Scientist: The most distinctive residue at this site is a cysteine, the first in the Cys-x-x-Cys motif typical of heavy-metal-associated (HMA) domains. The target is an HMA domain-containing protein from an Alphaproteobacteria bacterium, and the binder is a nanobody.

Target: MSVGTAASALDKTLVTAATQENKTLSFAIENMTCALCPITVRKAMEQVSGVEEVKVDFEAKTATVIFDPKRATPEAIAAASTNAGYPAQVIGKN

Starting nanobody: QVQLVESGGGVVQAGGSLRLSCAASGSGTRIYGMAWYRQAPGNVRRLVAAINAASGRTNYEDSVRGRFTISRDNAENTVSLQMNSLKPEDTAIYYCNVAYYDLSTEDYEVSWGQGTQVTVSS

Predicted starting complex, target first:
Amino acid sequence: MSVGTAASALDKTLVTAATQENKTLSFAIENMTCALCPITVRKAMEQVSGVEEVKVDFEAKTATVIFDPKRATPEAIAAASTNAGYPAQVIGKN
Amino acid sequence: QVQLVESGGGVVQAGGSLRLSCAASGSGTRIYGMAWYRQAPGNVRRLVAAINAASGRTNYEDSVRGRFTISRDNAENTVSLQMNSLKPEDTAIYYCNVAYYDLSTEDYEVSWGQGTQVTVSS
């Protein structure tokens, strides 16, 4: 005796958990006085493992960073900019 | 990728002068700008002077303004830093930095020199 296939009654939407939950933080950047300075800041922050994207705003003197918090920390990201010559500190996210 | 060769560091008495030079080489790239940074013992690296390759516009750290002059020879992709009226506070490792557009990666990139020591004795 075979049992009929139980109908998948309710197709509940399977919630696919994101395999990576990135965070976004902004940093105030000092010493960013030249047109090529934003490039140096961006490349320095991008070298931190776990950083996915860096957007530098020269006029606002900020960098907005998207990163994997399991691989990168705000402190390491700020230190990368600071060590490249551009003191950085977290100013928050929104 | 751009490769950098720095020269011109050394030991000099306060009030003296030195000229640093940095030659950038590499194919398939466009130089966007060149700069000198320095790192004094126990301190983080800081920008000293920068020059934009297209416009020639320069920027200087306040403490060196009027004493240091950055210049570029476009034909040889060489940047120089003329350092006059040197003070013991100028003692540091000086690093050449270049920002360039890399045609193969289609992105801006940065290269650093290995650094050259400048020591100003009183």

Where does it sit?

Colleague: Against that cysteine, the target's Cys34, and the adjoining helix bearing Leu36, Ile39, Thr40, Arg42 and Lys43. Numbering is sequential along each chain, with no antibody scheme. All structures and binding changes here are computer predictions, not lab measurements.

Scientist: Take the binder's aspartate 107 to threonine with valine 110 to alanine. Is that variant a poorer binder?

Colleague: Yes, it's predicted to be far poorer, with no reliable pose. In the parent sequence, our best design so far, CDR3's Asp107 forms salt bridges with the target's Arg42 and Lys43, while Val110 rests against Ile39 and Lys43. Losing either the charge or the nonpolar bulk could be responsible.

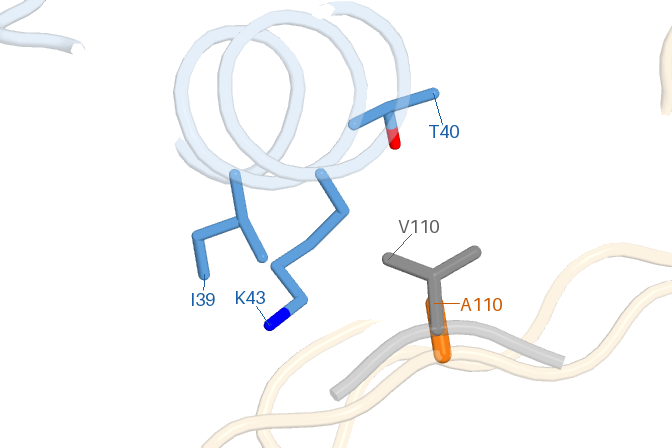
Valine 110 to alanine, overlaid on the parent pose near Ile39, Thr40 and Lys43, with the old side chain gray, the new one orange and target residues blue. Only one of the repeated predictions is pictured each time, with dashes for its possible hydrogen bonds; only those that persist from model to model count as bonds in the text.

Scientist: Does asparagine 52 to serine with aspartate 107 to alanine make the association less stable?

Colleague: Yes, much less stable in the model, which finds no convincing placement. Asn52 in CDR2 only grazes the target's Ala35, so I suspect the loss of Asp107's salt bridges, though neither mutation is isolated.

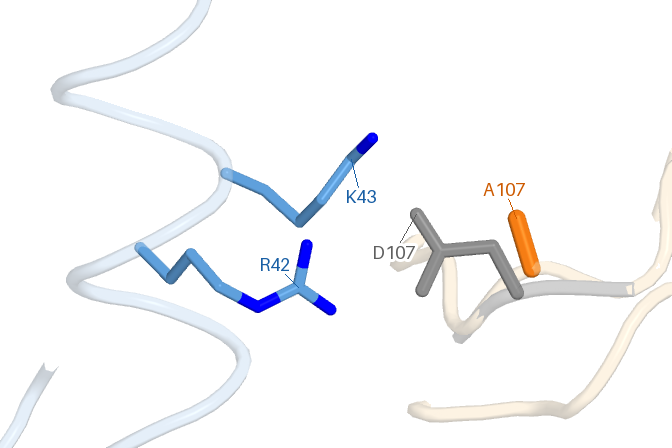
Aspartate 107 to alanine, with the target's Arg42 and Lys43.

Scientist: Does asparagine 97 to valine with glutamate 109 to methionine improve binding?

Colleague: No, predicted binding is far worse, and the pose is uncertain. Both are CDR3 positions. Asn97 lies lightly against the target's Leu36 and Thr40, and Glu109 pairs with Lys43. Methionine can't make that salt bridge, but valine may contribute too.

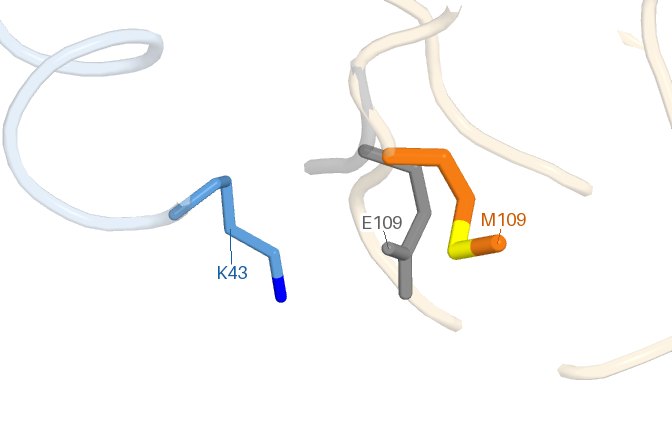
Glutamate 109 to methionine, overlaid on the parent pose beside the target's Lys43.

Scientist: Does glycine 33 to valine with alanine 99 to methionine cost us anything?

Colleague: Yes, a great deal of predicted binding, and no dependable pose remains. Gly33 in CDR1 skims the target's Leu36, and Ala99 in CDR3 packs against Ile39. Larger side chains may simply not fit there.

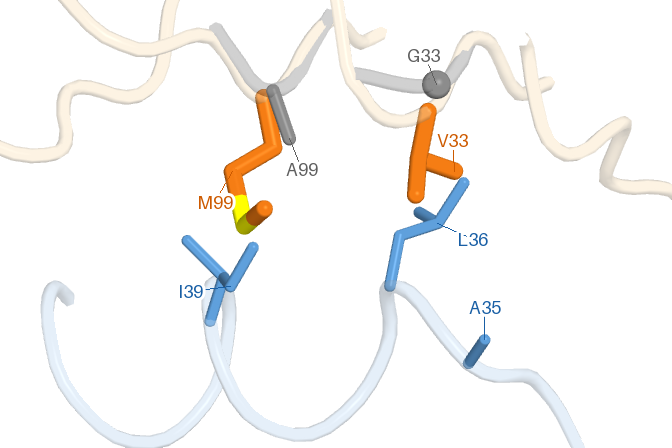
Alanine 99 to methionine and glycine 33 to valine, overlaid on the parent pose near the target's Ala35, Leu36 and Ile39.

Scientist: Explain what glutamate 109 to aspartate does.

Colleague: It enhances predicted binding, so this becomes the parent sequence. Oddly, the shorter acid gives up the salt bridge to the target's Lys43, only brushing it and Ile39. The binder's Asp107 also lets go of Lys43, but moves away from the like-charged Glu46, and Tyr108 gains a backbone hydrogen bond with Arg42. The loop may sit more comfortably, though the contacts don't fully explain the gain.

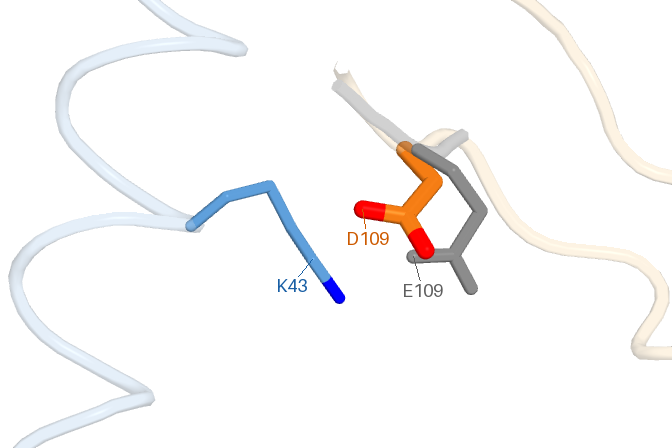
Glutamate 109 to aspartate, beside the target's Lys43.

Scientist: In your opinion, does aspartate 109 to arginine push affinity up or down?

Colleague: Sharply down, by prediction, with no trustworthy pose. Arginine puts a long, positive side chain where aspartate sits near the target's Lys43, so repulsion is a likely reason.

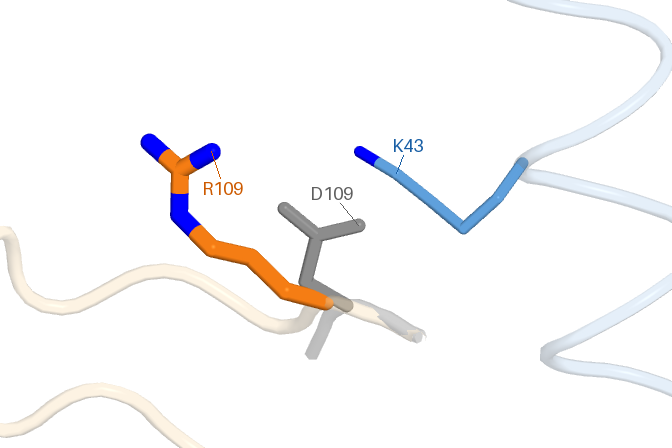
Aspartate 109 to arginine, overlaid on the parent pose beside the target's Lys43.

Scientist: Is a variant with tyrosine 32 to glutamine, glycine 33 to alanine and aspartate 107 to isoleucine a poorer binder?

Colleague: Yes, far poorer in the model, which can't settle on a pose. The variant removes the CDR1 ring lying on the target's Ala35, Leu36 and Ile39, adds a methyl near Leu36, and drops the acid paired with Arg42. Any of these could matter.

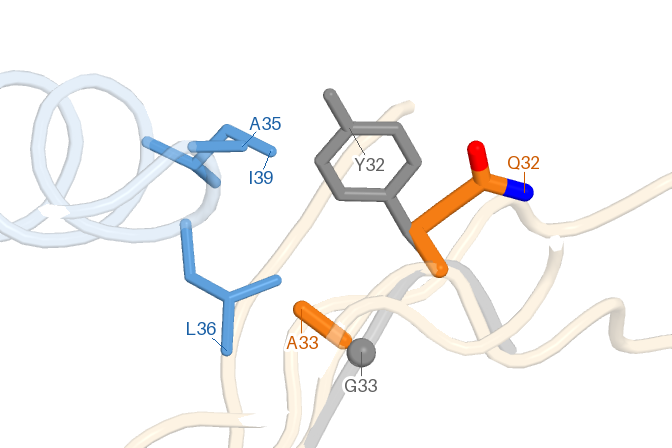
Tyrosine 32 to glutamine and glycine 33 to alanine, overlaid on the parent pose near the target's Ala35, Leu36 and Ile39.

Scientist: Does glycine 33 to isoleucine with isoleucine 51 to phenylalanine destabilize the association?

Colleague: Yes, heavily, according to the prediction, and no clear pose emerges. Gly33 and CDR2's Ile51 both have only glancing contact with the target's Leu36. The added bulk might crowd it or distort the binder's loops.

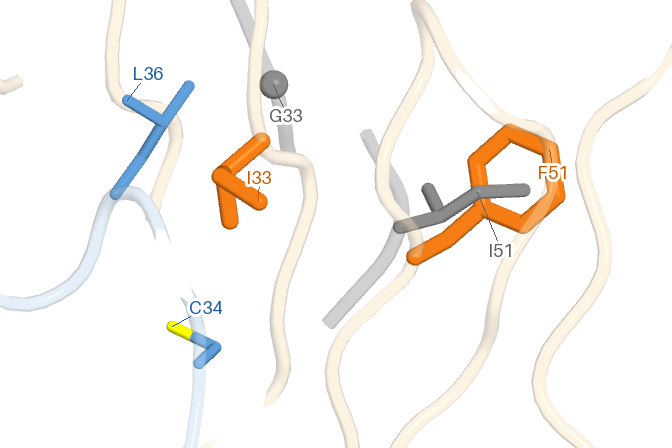
Glycine 33 to isoleucine and isoleucine 51 to phenylalanine, with the target's Cys34 and Leu36.

Scientist: Does tyrosine 108 to glutamate improve binding?

Colleague: No, it's predicted to be roughly neutral, so the parent sequence stays. This CDR3 position still packs against the target's Ile39, gains a salt bridge to Arg42, and shifts its backbone hydrogen bond from Arg42 to Lys43. The binder's Asp107 regains Lys43 but nears Glu46 again. The gains and losses may cancel.

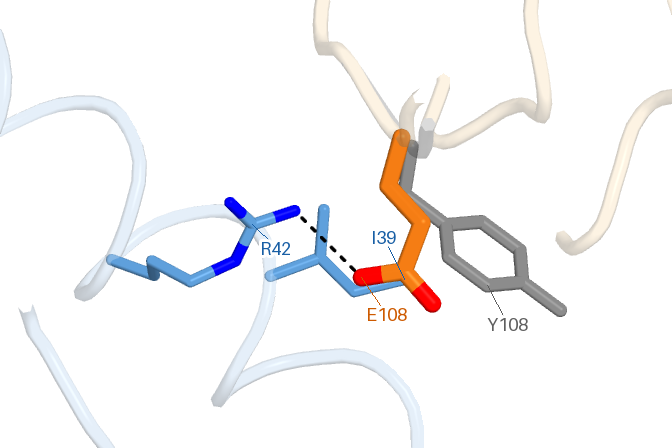
Tyrosine 108 to glutamate, with the target's Ile39 and Arg42.

Scientist: Is there a cost to combining asparagine 52 to glutamate, asparagine 59 to histidine and tyrosine 108 to glutamate?

Colleague: No, predicted binding improves, and all three are carried forward. In CDR2, Asn59 hydrogen-bonds to the backbone of the target's Thr33 and packs against Cys34. His59 also hydrogen-bonds to Thr33, and its ring covers both residues. Glu52 still just grazes Ala35, and Glu108 behaves as before. The binder's Tyr32 and Ala50 loosen from Leu36 and Cys34, respectively. Since Glu108 alone is neutral, the gain presumably involves CDR2, or the combination.

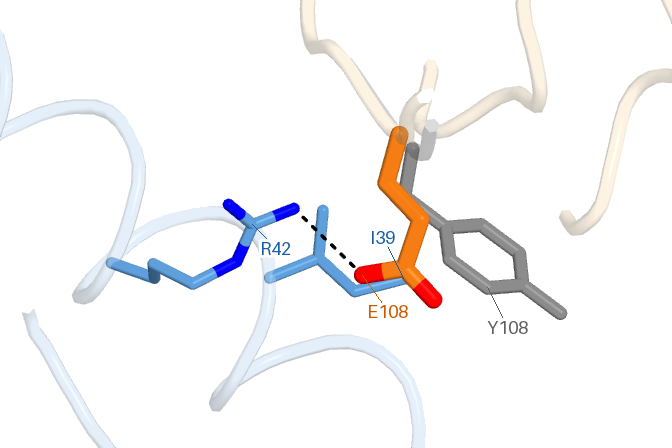
Tyrosine 108 to glutamate in the combined variant, with the target's Ile39 and Arg42.

Scientist: Explain the effect of tyrosine 32 to glutamate, glycine 33 to glutamate and aspartate 107 to alanine.

Colleague: Together they severely impair modelled binding. Glu32 largely loses tyrosine's packing on the target's Ile39, Glu33 presses a charge against nonpolar Leu36, and Ala107 abandons Arg42 and Lys43. The binder's Asp109 picks up a salt bridge to Lys43, but Glu108 loses its backbone hydrogen bond there. The acids seem to be moving from a surface that suits them to one that doesn't.

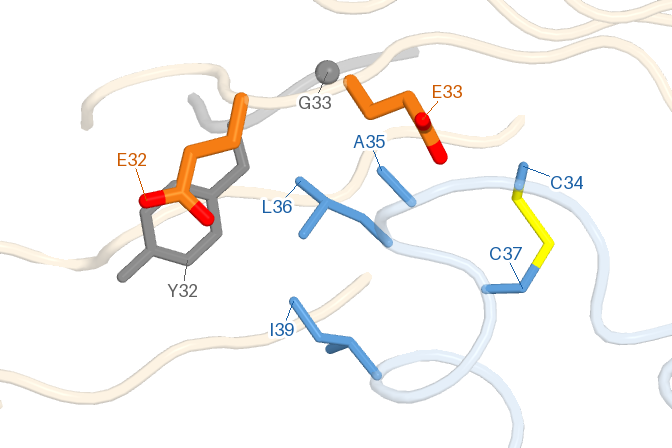
Glycine 33 to glutamate and tyrosine 32 to glutamate, with the target's Cys34, Ala35, Leu36, Cys37 and Ile39.

Scientist: Which way do you think tyrosine 32 to glycine, alanine 50 to arginine and valine 110 to isoleucine push affinity?

Colleague: Far down, in the prediction, and the pose shifts. Gly32 loses the target's Ile39, and Ile110 keeps Ile39 and Lys43 but loses Thr40. In CDR2, Ala50 is barely in contact, whereas Arg50 reaches out to hydrogen-bond with Tyr86 and the backbone of Asn31. The binder's framework Tyr37 swaps Tyr86 for Ala84, and its Leu47 leaves Cys34. The new bonds may come at the price of the original fit.

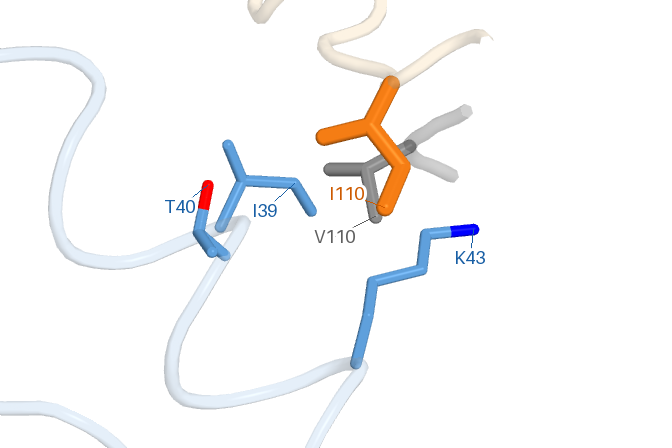
Valine 110 to isoleucine, with the target's Ile39, Thr40 and Lys43.

Scientist: Do glycine 33 to proline, alanine 99 to leucine and aspartate 107 to asparagine make a poorer binder?

Colleague: Yes, predictions make it far poorer, without a credible pose. Proline constrains the backbone near the target's Leu36, leucine adds bulk against Ile39, and asparagine lacks the charge for Arg42 and Lys43. Their effects can't be separated.

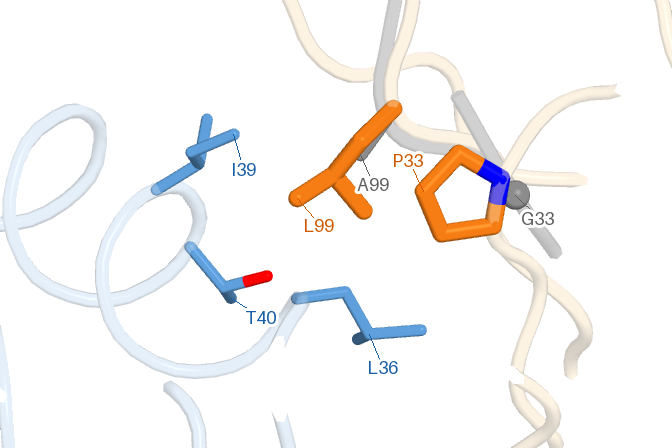
Alanine 99 to leucine and glycine 33 to proline, overlaid on the parent pose near the target's Leu36, Ile39 and Thr40.

Scientist: Does tyrosine 32 to histidine make the association less stable?

Colleague: No, computed stability is about the same, and the parent sequence stands. Histidine packs against the target's Ile39 as tyrosine does, although the binder's Val110 eases off Thr40. Tyrosine itself seems dispensable here.

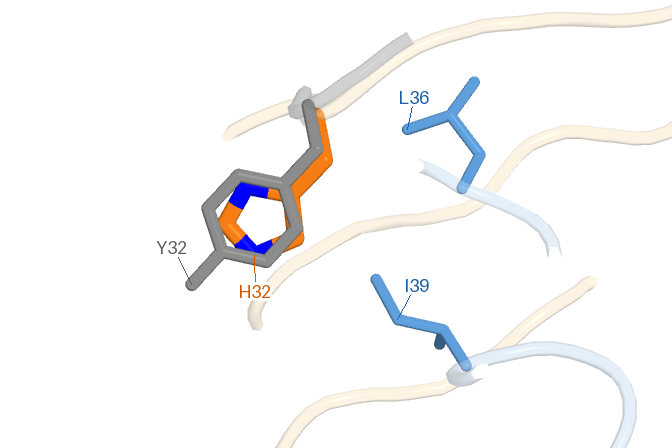
Tyrosine 32 to histidine, with the target's Leu36 and Ile39.

Scientist: Does alanine 50 to valine improve binding?

Colleague: No, it's about neutral in the model, so it isn't kept. Valine reaches the target's Cys34 more fully than alanine, but the binder's Leu47 and His59 lose their packing there. Its Tyr32 and Glu52 gain Leu36, and its Val44 gains Thr82. It looks like a reshuffling with no net benefit.

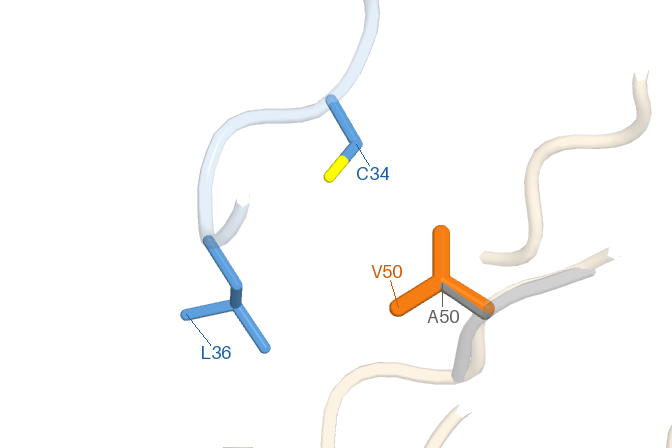
Alanine 50 to valine, with the target's Cys34 and Leu36.

Scientist: Does tyrosine 32 to leucine with asparagine 97 to tyrosine cost us anything?

Colleague: No, it gains predicted binding and becomes the parent sequence. Where Asn97 hardly reaches the target's Thr40, Tyr97 packs against Leu36 and Thr40 and hydrogen-bonds to Thr40 and the Leu36 backbone. Leu32 touches Ile39 more lightly than tyrosine, and the binder's Val110 leaves Thr40. The framework engages more, with Tyr37 hydrogen-bonding to the target's Thr40, Val44 meeting Asn83, and Arg45 bonding backbone to backbone with Gly85. Tyr97 plausibly fills a gap, but isn't tested alone.

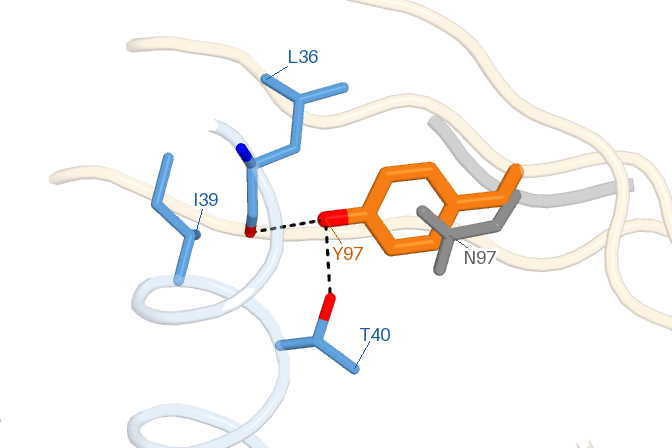
Asparagine 97 to tyrosine, with the target's Leu36, Ile39 and Thr40.

Scientist: What's your view of leucine 32 to tryptophan, glycine 33 to aspartate and tyrosine 97 to asparagine: affinity up or down?

Colleague: Well down, as modelled. Trp32 packs against the target's Ile39, and the binder's Ala35, Ala50 and Ala99 gain packing, but Asp33 sets a charge against Leu36. Asn97 keeps only a hydrogen bond to Thr40, and the framework's Tyr37 and Val44 lose Thr40 and Asn83. The misplaced charge and missing ring are both plausible causes.

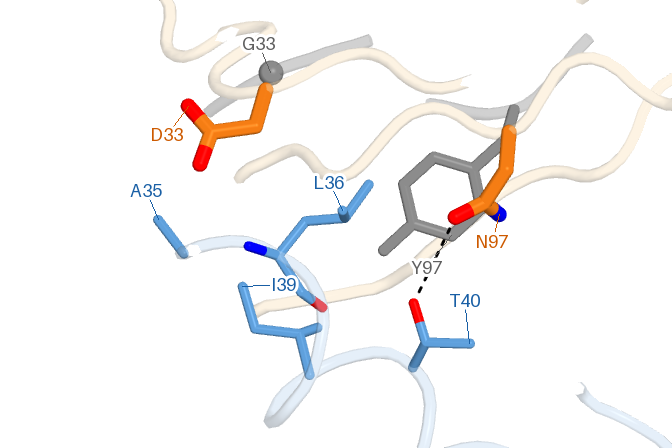
Tyrosine 97 to asparagine and glycine 33 to aspartate, with the target's Ala35, Leu36, Ile39 and Thr40.

Scientist: Which design is best overall?

Colleague: The one carrying Leu32, Glu52, His59, Tyr97, Glu108 and Asp109. It's predicted to bind far better than the start, with a confidently modelled interface.

Final nanobody: QVQLVESGGGVVQAGGSLRLSCAASGSGTRILGMAWYRQAPGNVRRLVAAIEAASGRTHYEDSVRGRFTISRDNAENTVSLQMNSLKPEDTAIYYCYVAYYDLSTEDEDVSWGQGTQVTVSS

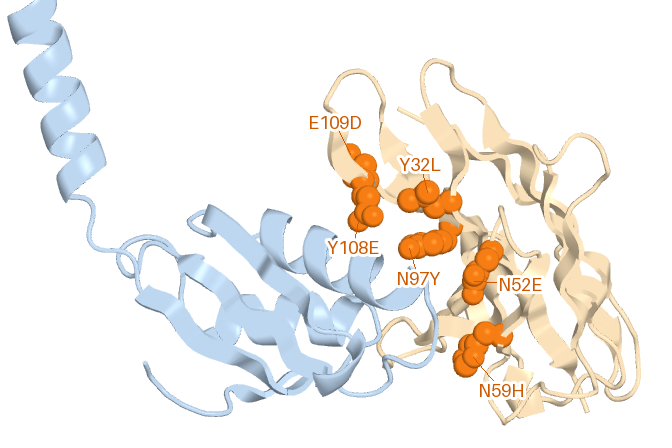
The whole final complex, with the target pale blue, the binder pale orange and side chains that differ from the start as orange spheres.

Scientist: So what does this target want from a binder?

Colleague: The predictions favor an acidic CDR3 facing the target's Arg42 and Lys43, supplied by Asp107, Glu108 and Asp109, which pairs with Lys43 in the final model. They favor compact nonpolar Ala99 and Val110 against Ile39, and a hydrogen-bonding ring like Tyr97 at Leu36 and Thr40. The binder's His59 and Leu47 cover the Cys34 loop, while its Tyr37 holds Thr40 and Tyr86, and its Trp112 rests on Thr40. Binder position 32 has some latitude.

They disfavor a positive charge at binder position 109. They also argue against replacing Gly33 or Asp107, or enlarging Ala99: every such variant fares far worse, although always alongside other mutations.